Substitutions in a nanobody against a SinR family protein

The starting design is a nanobody (VHH) that rests all three of its CDR loops, and a little of its framework, against a SinR family protein from Comamonadaceae. The structures described here are computed, and every effect on binding is an estimate that no experiment has checked.

Target sequence, possibly one domain of the protein: MNKILFGYDLNKQGQDYAALIKRIQATFPNYWHCLDSTWIVETPSSATQVRDWLSPLIDSNDELFVVDITGKQAAWKGFTGTCSSWLSDNL

Starting nanobody: EVQLVESGGGVVQPGGSLRLSCAASGFTVSDAFLYWYRQAAGIERELIASIALDGVTNYVDSVKGRFTISRDNSENTMYLQMNSLRAEDTGLYYCTAAIPIGITPEIRTHKAYWGQGTLVTVSS

Predicted complex (target, then binder):
């Protein structure tokens, strides 16, 4: 299983964000979304496959970055509760 | 107790078809992420097909167009229809379920369950 981080910058109104969020939640069994437009998901897919899956869900003028962070060091600040413990348990 | 029991494996000639079944108990198949993995001798298990919670399916390129993953909520069973079988499809086939737990809007975790596998042999 890979740990894939992705982030996006969308130029749409807020209702489009809710639909995108629901589609991501329906697709990935294990996710972290404690930042506004950044996710970490667990998936057998590569970063390229995740990018290709996300691309039809956003507009041509939106930005998307996807990276495989499996086995890499991580550090964070300011998260509490389940947002922090998920990172400790999964990264 | 969650259980997954595969059946339908066997010996088949190249070009033939098999339908694998994965009977689930202890959870409802529509509430889980469902997968088929296969393992050839001396190789790590590989994911070959999946169904997400919303029913969207995905396949690796080597089986796309030949294999179909599905679920039947009334029988609480997942299936893998395998057509146009090739020698390289020989292996032990596992069904798996990832059952979501600890859900909040920002966080999801899951618990994974595996069947014991069913053997598919493609040979003349």
């Amino acid at each position: 299983m890979n740990k894939i981080l992705f982030g996006y910058d969308l130029n749409k109104q807020g209702q489009d964000y809710a639909a995108l969020i629901k589609r991501i939640q329906a697709t990935f069994p294990n996710y972290w979304h404690c930042l506004d437009s950044t996710w970490i998901v667990e998936t057998p897919s590569s970063a390229t496959q995740v990018r290709d899956w996300l691309s039809p869900l956003i507009d041509s003028n939106d930005e998307l970055f996807v990276v495989d962070i499996t086995g890499k060091q991580a550090a964070w600040k300011g998260f509490t509760g389940t947002c922090s413990s998920w990172l400790s348990d999964n990264l | 107790e969650v259980q997954l029991v595969e059946s339908g494996g066997g010996v088949v000639q190249p070009g033939g078809s098999l339908r694998l079944s994965c009977a689930a108990s202890g959870f409802t198949v529509s509430d889980a992420f469902l997968y088929w993995y296969r393992q050839a001798a001396g190789i790590e298990r590989e994911l070959i097909a999946s169904i997400a919670l919303d029913g969207v399916t995905n396949y690796v390129d080597s089986v796309k167009g030949r294999f179909t993953i599905s679920r039947d909520n009334s029988e609480n069973t997942m299936y893998l229809q395998m057509n146009s079988l090739r020698a390289e499809d020989t292996g032990l086939y596992y069904c798996t379920a990832a059952i979501p737990i600890g859900i909040t809007p920002e966080i999801r975790t899951h618990k994974a369950y595996w069947g014991q596998g069913t053997l598919v042999t493609v040979s003349s």

Residues are numbered sequentially along each chain, without an antibody numbering scheme. In CDR1, F33 covers target A26, T27, F28 and P29, where a helix runs into a loop. In CDR2, L53 forms a backbone hydrogen bond with target A26, and D54 pairs with target R23. CDR3 follows a target strand: E106 and R108 bond backbone to backbone with target H33 and Y31, I107 lies by target W32 and W86, and A98 and H110 meet target P29. Framework L47 touches target P44.

Variant 1. The substitution is D to I at position 54, in CDR2, where the aspartate forms a salt bridge with target R23 and touches A26. The result is a predicted loss, so D54 stays. The variant cannot be placed reliably on the target, leaving its contacts unknown. Removing the negative charge opposite R23 is a plausible cause.

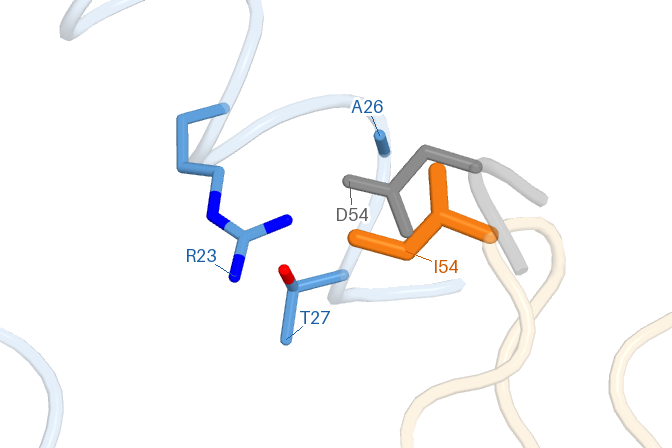
D to I at position 54 beside target R23, A26 and T27, with the old side chain gray, the new one orange and target residues blue. Dashes in these pictures mark polar contacts in a single prediction; the description keeps to bonds found in a majority of the models.

Variant 2. In CDR3, I to F at position 107 replaces a side chain lying among target W32, C34, T82 and W86. Computed binding goes down, and the starting design stands. No dependable bound arrangement emerges. Both residues are hydrophobic, so the difficulty may be the size and rigid shape of the ring.

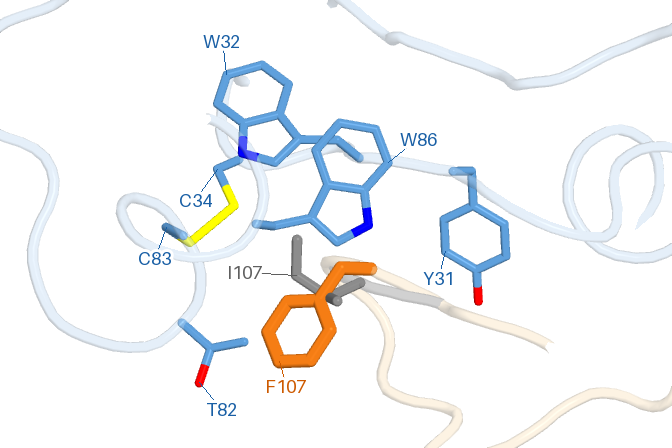
I to F at position 107, among target W32, C34, T82 and W86.

Variant 3. A to F at position 52 changes a CDR2 alanine that only grazes target A26 and T27. This is predicted to improve binding, and F52 is carried forward. The ring rests against target T27, while binder I107 picks up a contact with target C83. The larger side chain probably fills space that alanine leaves open beside the helix.

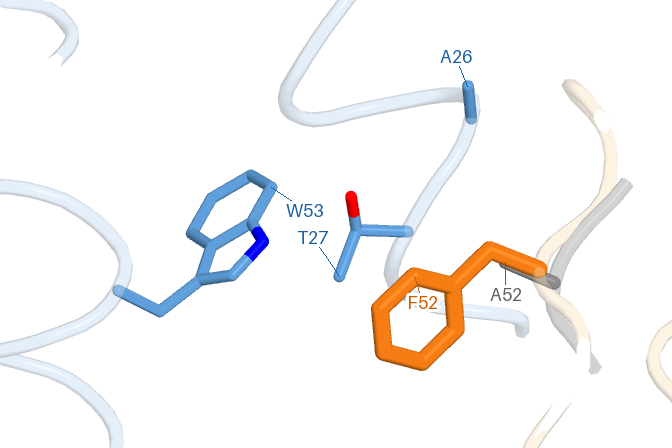
A to F at position 52, with target A26, T27 and W53.

Variant 4. Next comes H to Y at position 110, where the CDR3 histidine leans on target P29 and N30. Computed binding goes up, and Y110 joins the best design so far. Tyrosine keeps both contacts and also touches and hydrogen-bonds to target E42, suggesting that its longer reach is useful. Nearby, binder R108 trades its packing against target P29 for a hydrogen bond to that residue's backbone.

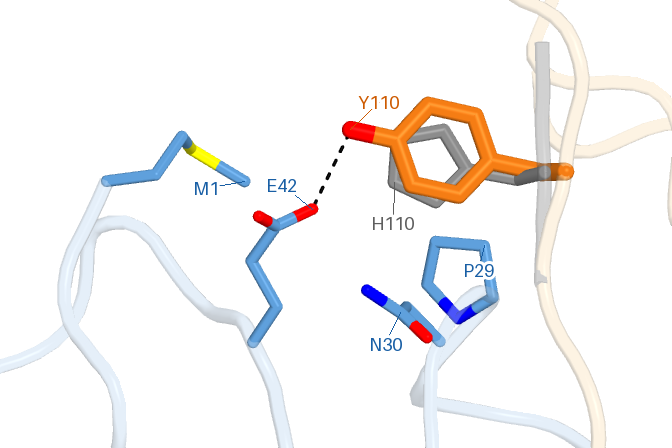
H to Y at position 110, with target P29, N30 and E42.

Variant 5. F to N at position 33 replaces the CDR1 ring that spans target A26 through P29. A large predicted loss follows, and F33 is retained. The modeled placement is too uncertain to assign contacts. A small polar amide is presumably a poor substitute for a broad nonpolar face over the end of the helix.

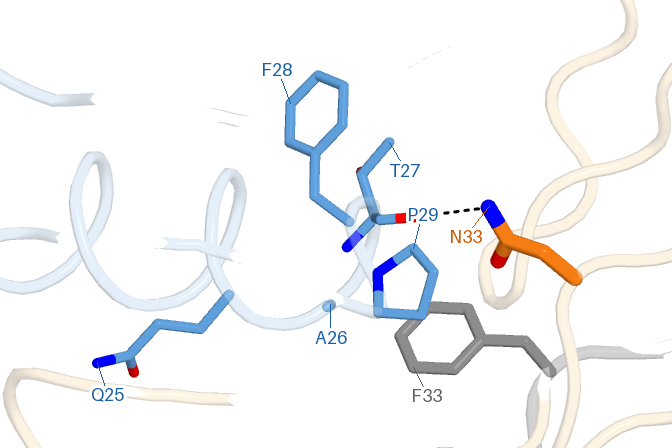
F to N at position 33, with target Q25 through P29.

Variant 6. With I to L at position 107, the residue changed is the one touching target W32, C34, T82, C83 and W86. Predicted binding is about the same, and the best design so far keeps I107. Leucine reaches the same neighbors. The patch appears to tolerate different branching in an aliphatic side chain of this size.

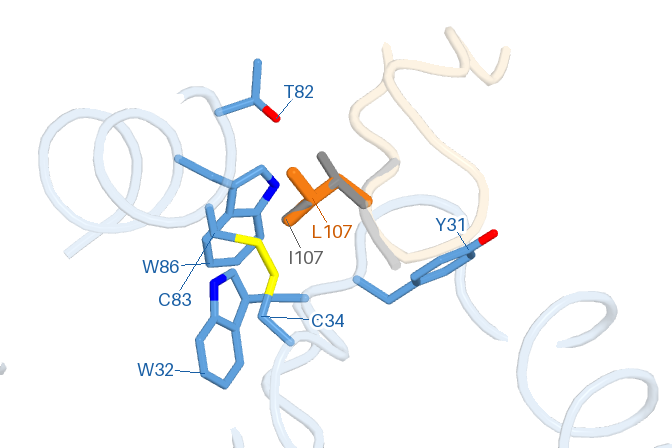
I to L at position 107, with target W32, C34, T82, C83 and W86.

Variant 7. Two substitutions come together: I to V at position 107 and R to G at position 108. I107 touches the patch just described. R108 lies against target Y31 and hydrogen-bonds to the backbone of Q25, F28 and P29, while its own backbone bonds to target Y31 and W86. The pair gives a predicted gain, and both are carried forward. V107 keeps target T82, C83 and W86 but no longer reaches W32 or C34, and G108 keeps only the backbone bonds to Y31 and W86. Binder T104 gains a backbone hydrogen bond to target Y31, and binder Y110 stops packing against target E42. The contacts, mostly losses, do not explain the gain. Glycine might let the loop settle more comfortably, but neither substitution can be credited alone.

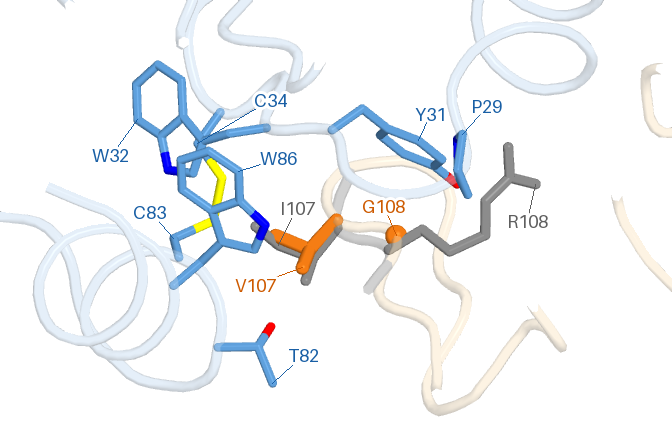
I to V at position 107 and R to G at position 108, with target P29, Y31, W32, C83 and W86.

Variant 8. E to Y at position 106 alters a CDR3 residue that bonds backbone to backbone with target H33 and, in the current design, touches C34 and C83. Computed binding hardly moves, so E106 remains. Tyrosine preserves the H33 bond and gives up both cysteine contacts, which suggests that the backbone matters more here than the side chain.

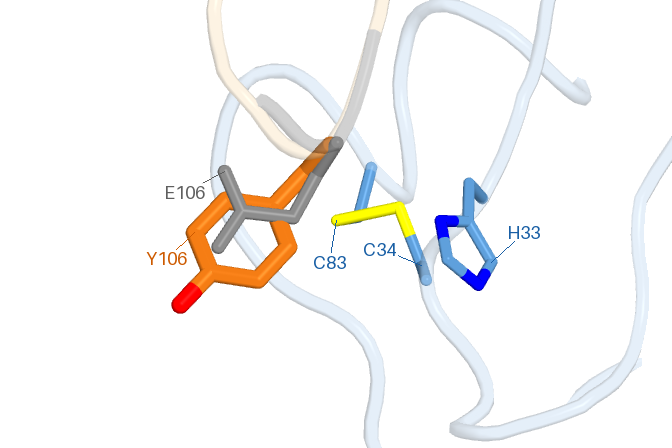
E to Y at position 106, with target H33, C34 and C83.

Variant 9. The substitution is I to R at position 103, where the CDR3 isoleucine makes only glancing contact with target Y31. Binding is predicted to improve, and R103 enters the best design so far. Arginine lies along Y31 and hydrogen-bonds to the backbone of target Q25 and P29, while binder E106 loses contact with target C34. R108 had these same partners earlier. The likely benefit is that a guanidinium group again serves those backbone carbonyls, now from another point on the loop.

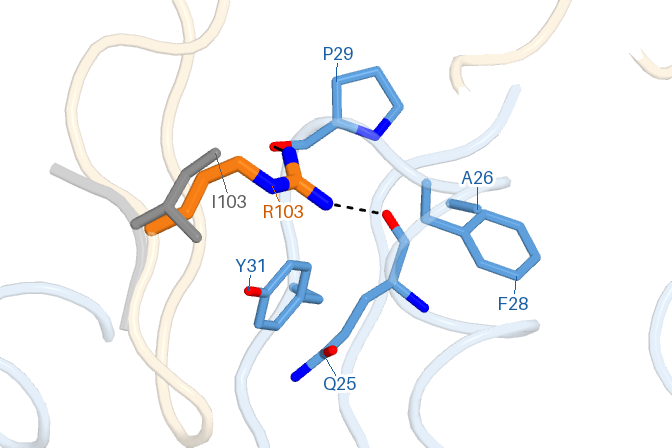
I to R at position 103, with target Q25, P29 and Y31.

Variant 10. F to Q at position 52 exchanges the ring resting on target T27 for a flexible amide. Computed binding goes down sharply, and F52 is kept. Glutamine still touches T27 and even hydrogen-bonds to it. Elsewhere, binder L53 loses its packing against target A26, and binder E106 regains target C34. The new hydrogen bond apparently cannot make up for the nonpolar bulk removed from beside the helix.

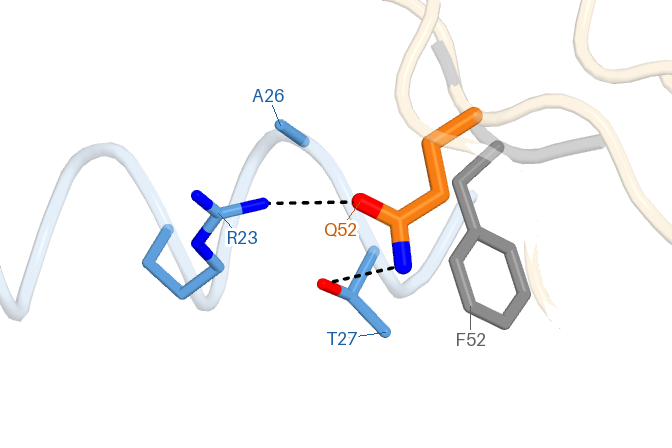
F to Q at position 52, with target R23, A26 and T27.

Variant 11. In CDR1, S to R at position 30 changes a serine that has no consistent contact with the target. The prediction is essentially unchanged, and S30 stays. Arginine finds no lasting partner either, probably because this position lies too far from the target surface.

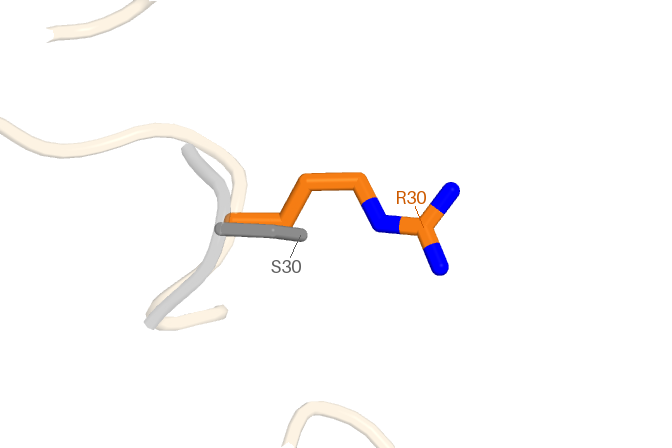
S to R at position 30, with no target residue near enough to be drawn.

Variant 12. This variant combines E to R at position 106 with V to I at position 107. E106 bonds to the backbone of target H33 and touches C83, and V107 sits against target T82, C83 and W86. Computed binding stays about level, so neither substitution is adopted. R106 keeps the H33 bond and moves from C83 to target C34, touching it and bonding to its backbone. I107 adds back target W32 and C34. The extra contacts bring no evident predicted advantage, although opposing effects of the two substitutions cannot be excluded.

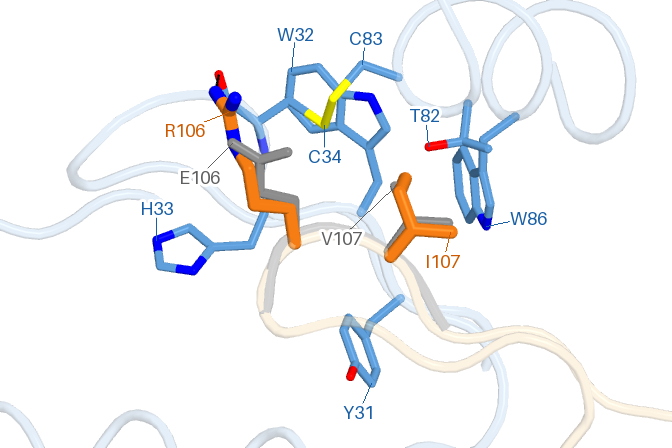
E to R at position 106 and V to I at position 107, with target W32, H33, C34, C83 and W86.

Variant 13. F to N at position 33 is now made in a design carrying R103, V107 and G108, where the ring still covers target A26 through P29. It is again predicted to impair binding severely, and F33 remains. Asparagine makes no steady contact. Binder L53 loses its backbone bond to target A26, D54 its packing against A26, and R103 its bond to target P29. These wider losses suggest that F33 helps seat the other loops as well.

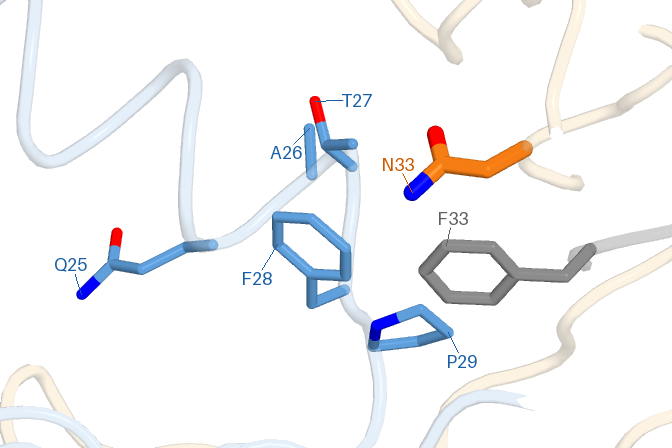
F to N at position 33, beside target A26, T27, F28 and P29.

Variant 14. L to W at position 53 changes a CDR2 leucine that both touches target A26 and shares a backbone hydrogen bond with it. The outcome is a large predicted loss, leaving L53 in place. Tryptophan keeps the bond but loses the packing. The indole may be too bulky to sit where leucine does, though the contacts alone hardly account for so large an effect.

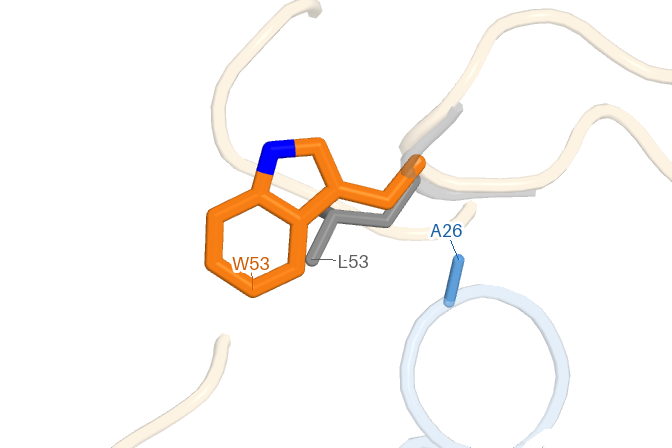
L to W at position 53, with target A26.

Variant 15. G to V at position 108 adds a side chain where the binder's backbone bonds to target Y31 and W86. Computed binding falls steeply, and G108 is retained. Valine keeps the Y31 bond and packs against that residue, but the W86 bond disappears. Binder R103 also loses its hold on target Q25, P29 and Y31. The branched side chain probably crowds the space R103 uses, and may constrain the loop.

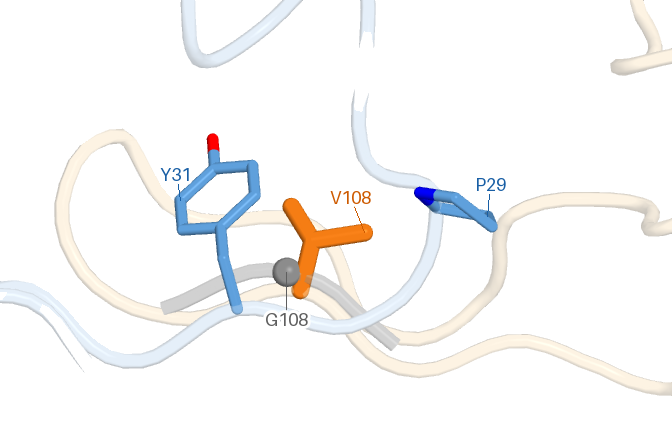
G to V at position 108, with target P29 and Y31.

Variant 16. G to S at position 108 replaces the same glycine, with its backbone bonds to target Y31 and W86. There is little predicted change, so glycine stays. Serine preserves both bonds, touches Y31 and takes over from binder R103 the hydrogen bond to the backbone of target P29. Binder V107 gains target W32 and loses C83. A small polar side chain seems to fit, with gains and losses roughly balancing.

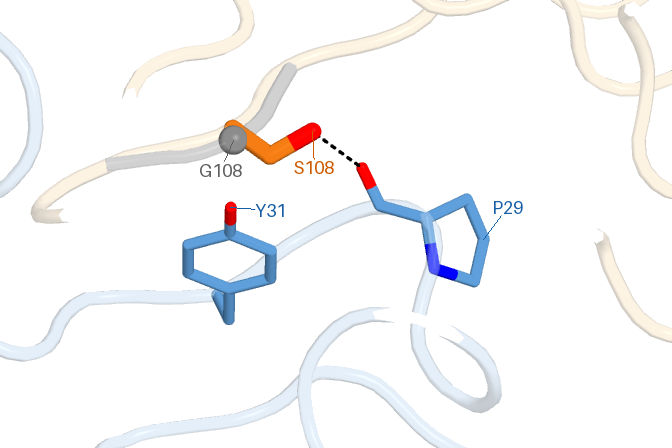
G to S at position 108, with target P29 and Y31.

The best design overall is variant 9, which shows a large predicted gain over the start and a confidently modeled interface. It carries A to F at position 52, I to R at position 103, I to V at position 107, R to G at position 108 and H to Y at position 110.

Final nanobody: EVQLVESGGGVVQPGGSLRLSCAASGFTVSDAFLYWYRQAAGIERELIASIFLDGVTNYVDSVKGRFTISRDNSENTMYLQMNSLRAEDTGLYYCTAAIPIGRTPEVGTYKAYWGQGTLVTVSS

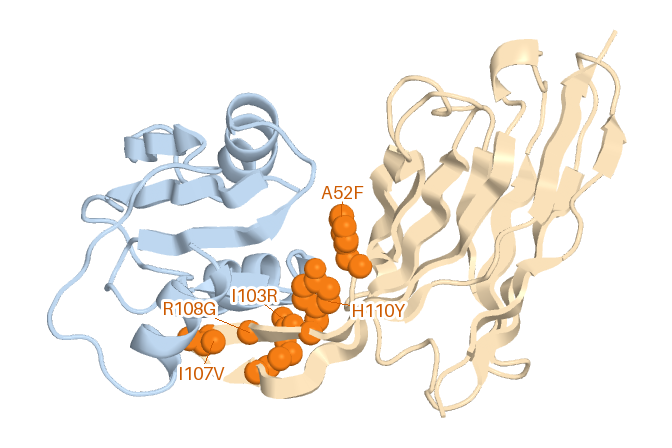
The whole final complex, with the target pale blue, the binder pale orange and side chains that differ from the start as orange spheres.

At the target's helix end and adjoining loop, from R23 to P29, the predictions favor close nonpolar packing with an acidic residue alongside. That means aromatic rings at binder positions 33 and 52, leucine at 53, and aspartate at 54 facing target R23. They disfavor polar amides at 33 or 52, tryptophan at 53, and exchanging the charge at 54 for isoleucine.

Along the target strand, the predictions favor a CDR3 that keeps its backbone bonds from positions 106 and 108 to target H33 and Y31. Arginine at 103 supplies hydrogen bonds to the backbone of target Q25 and P29, and tyrosine at 110 reaches target E42. With R103 present, position 108 is best kept small, as glycine or serine, and valine avoided. Position 107 suits an aliphatic side chain against target T82, C83 and W86, whereas phenylalanine is disfavored. The side chains tried at binder positions 30 and 106 make little predicted difference, so these appear to offer the most freedom.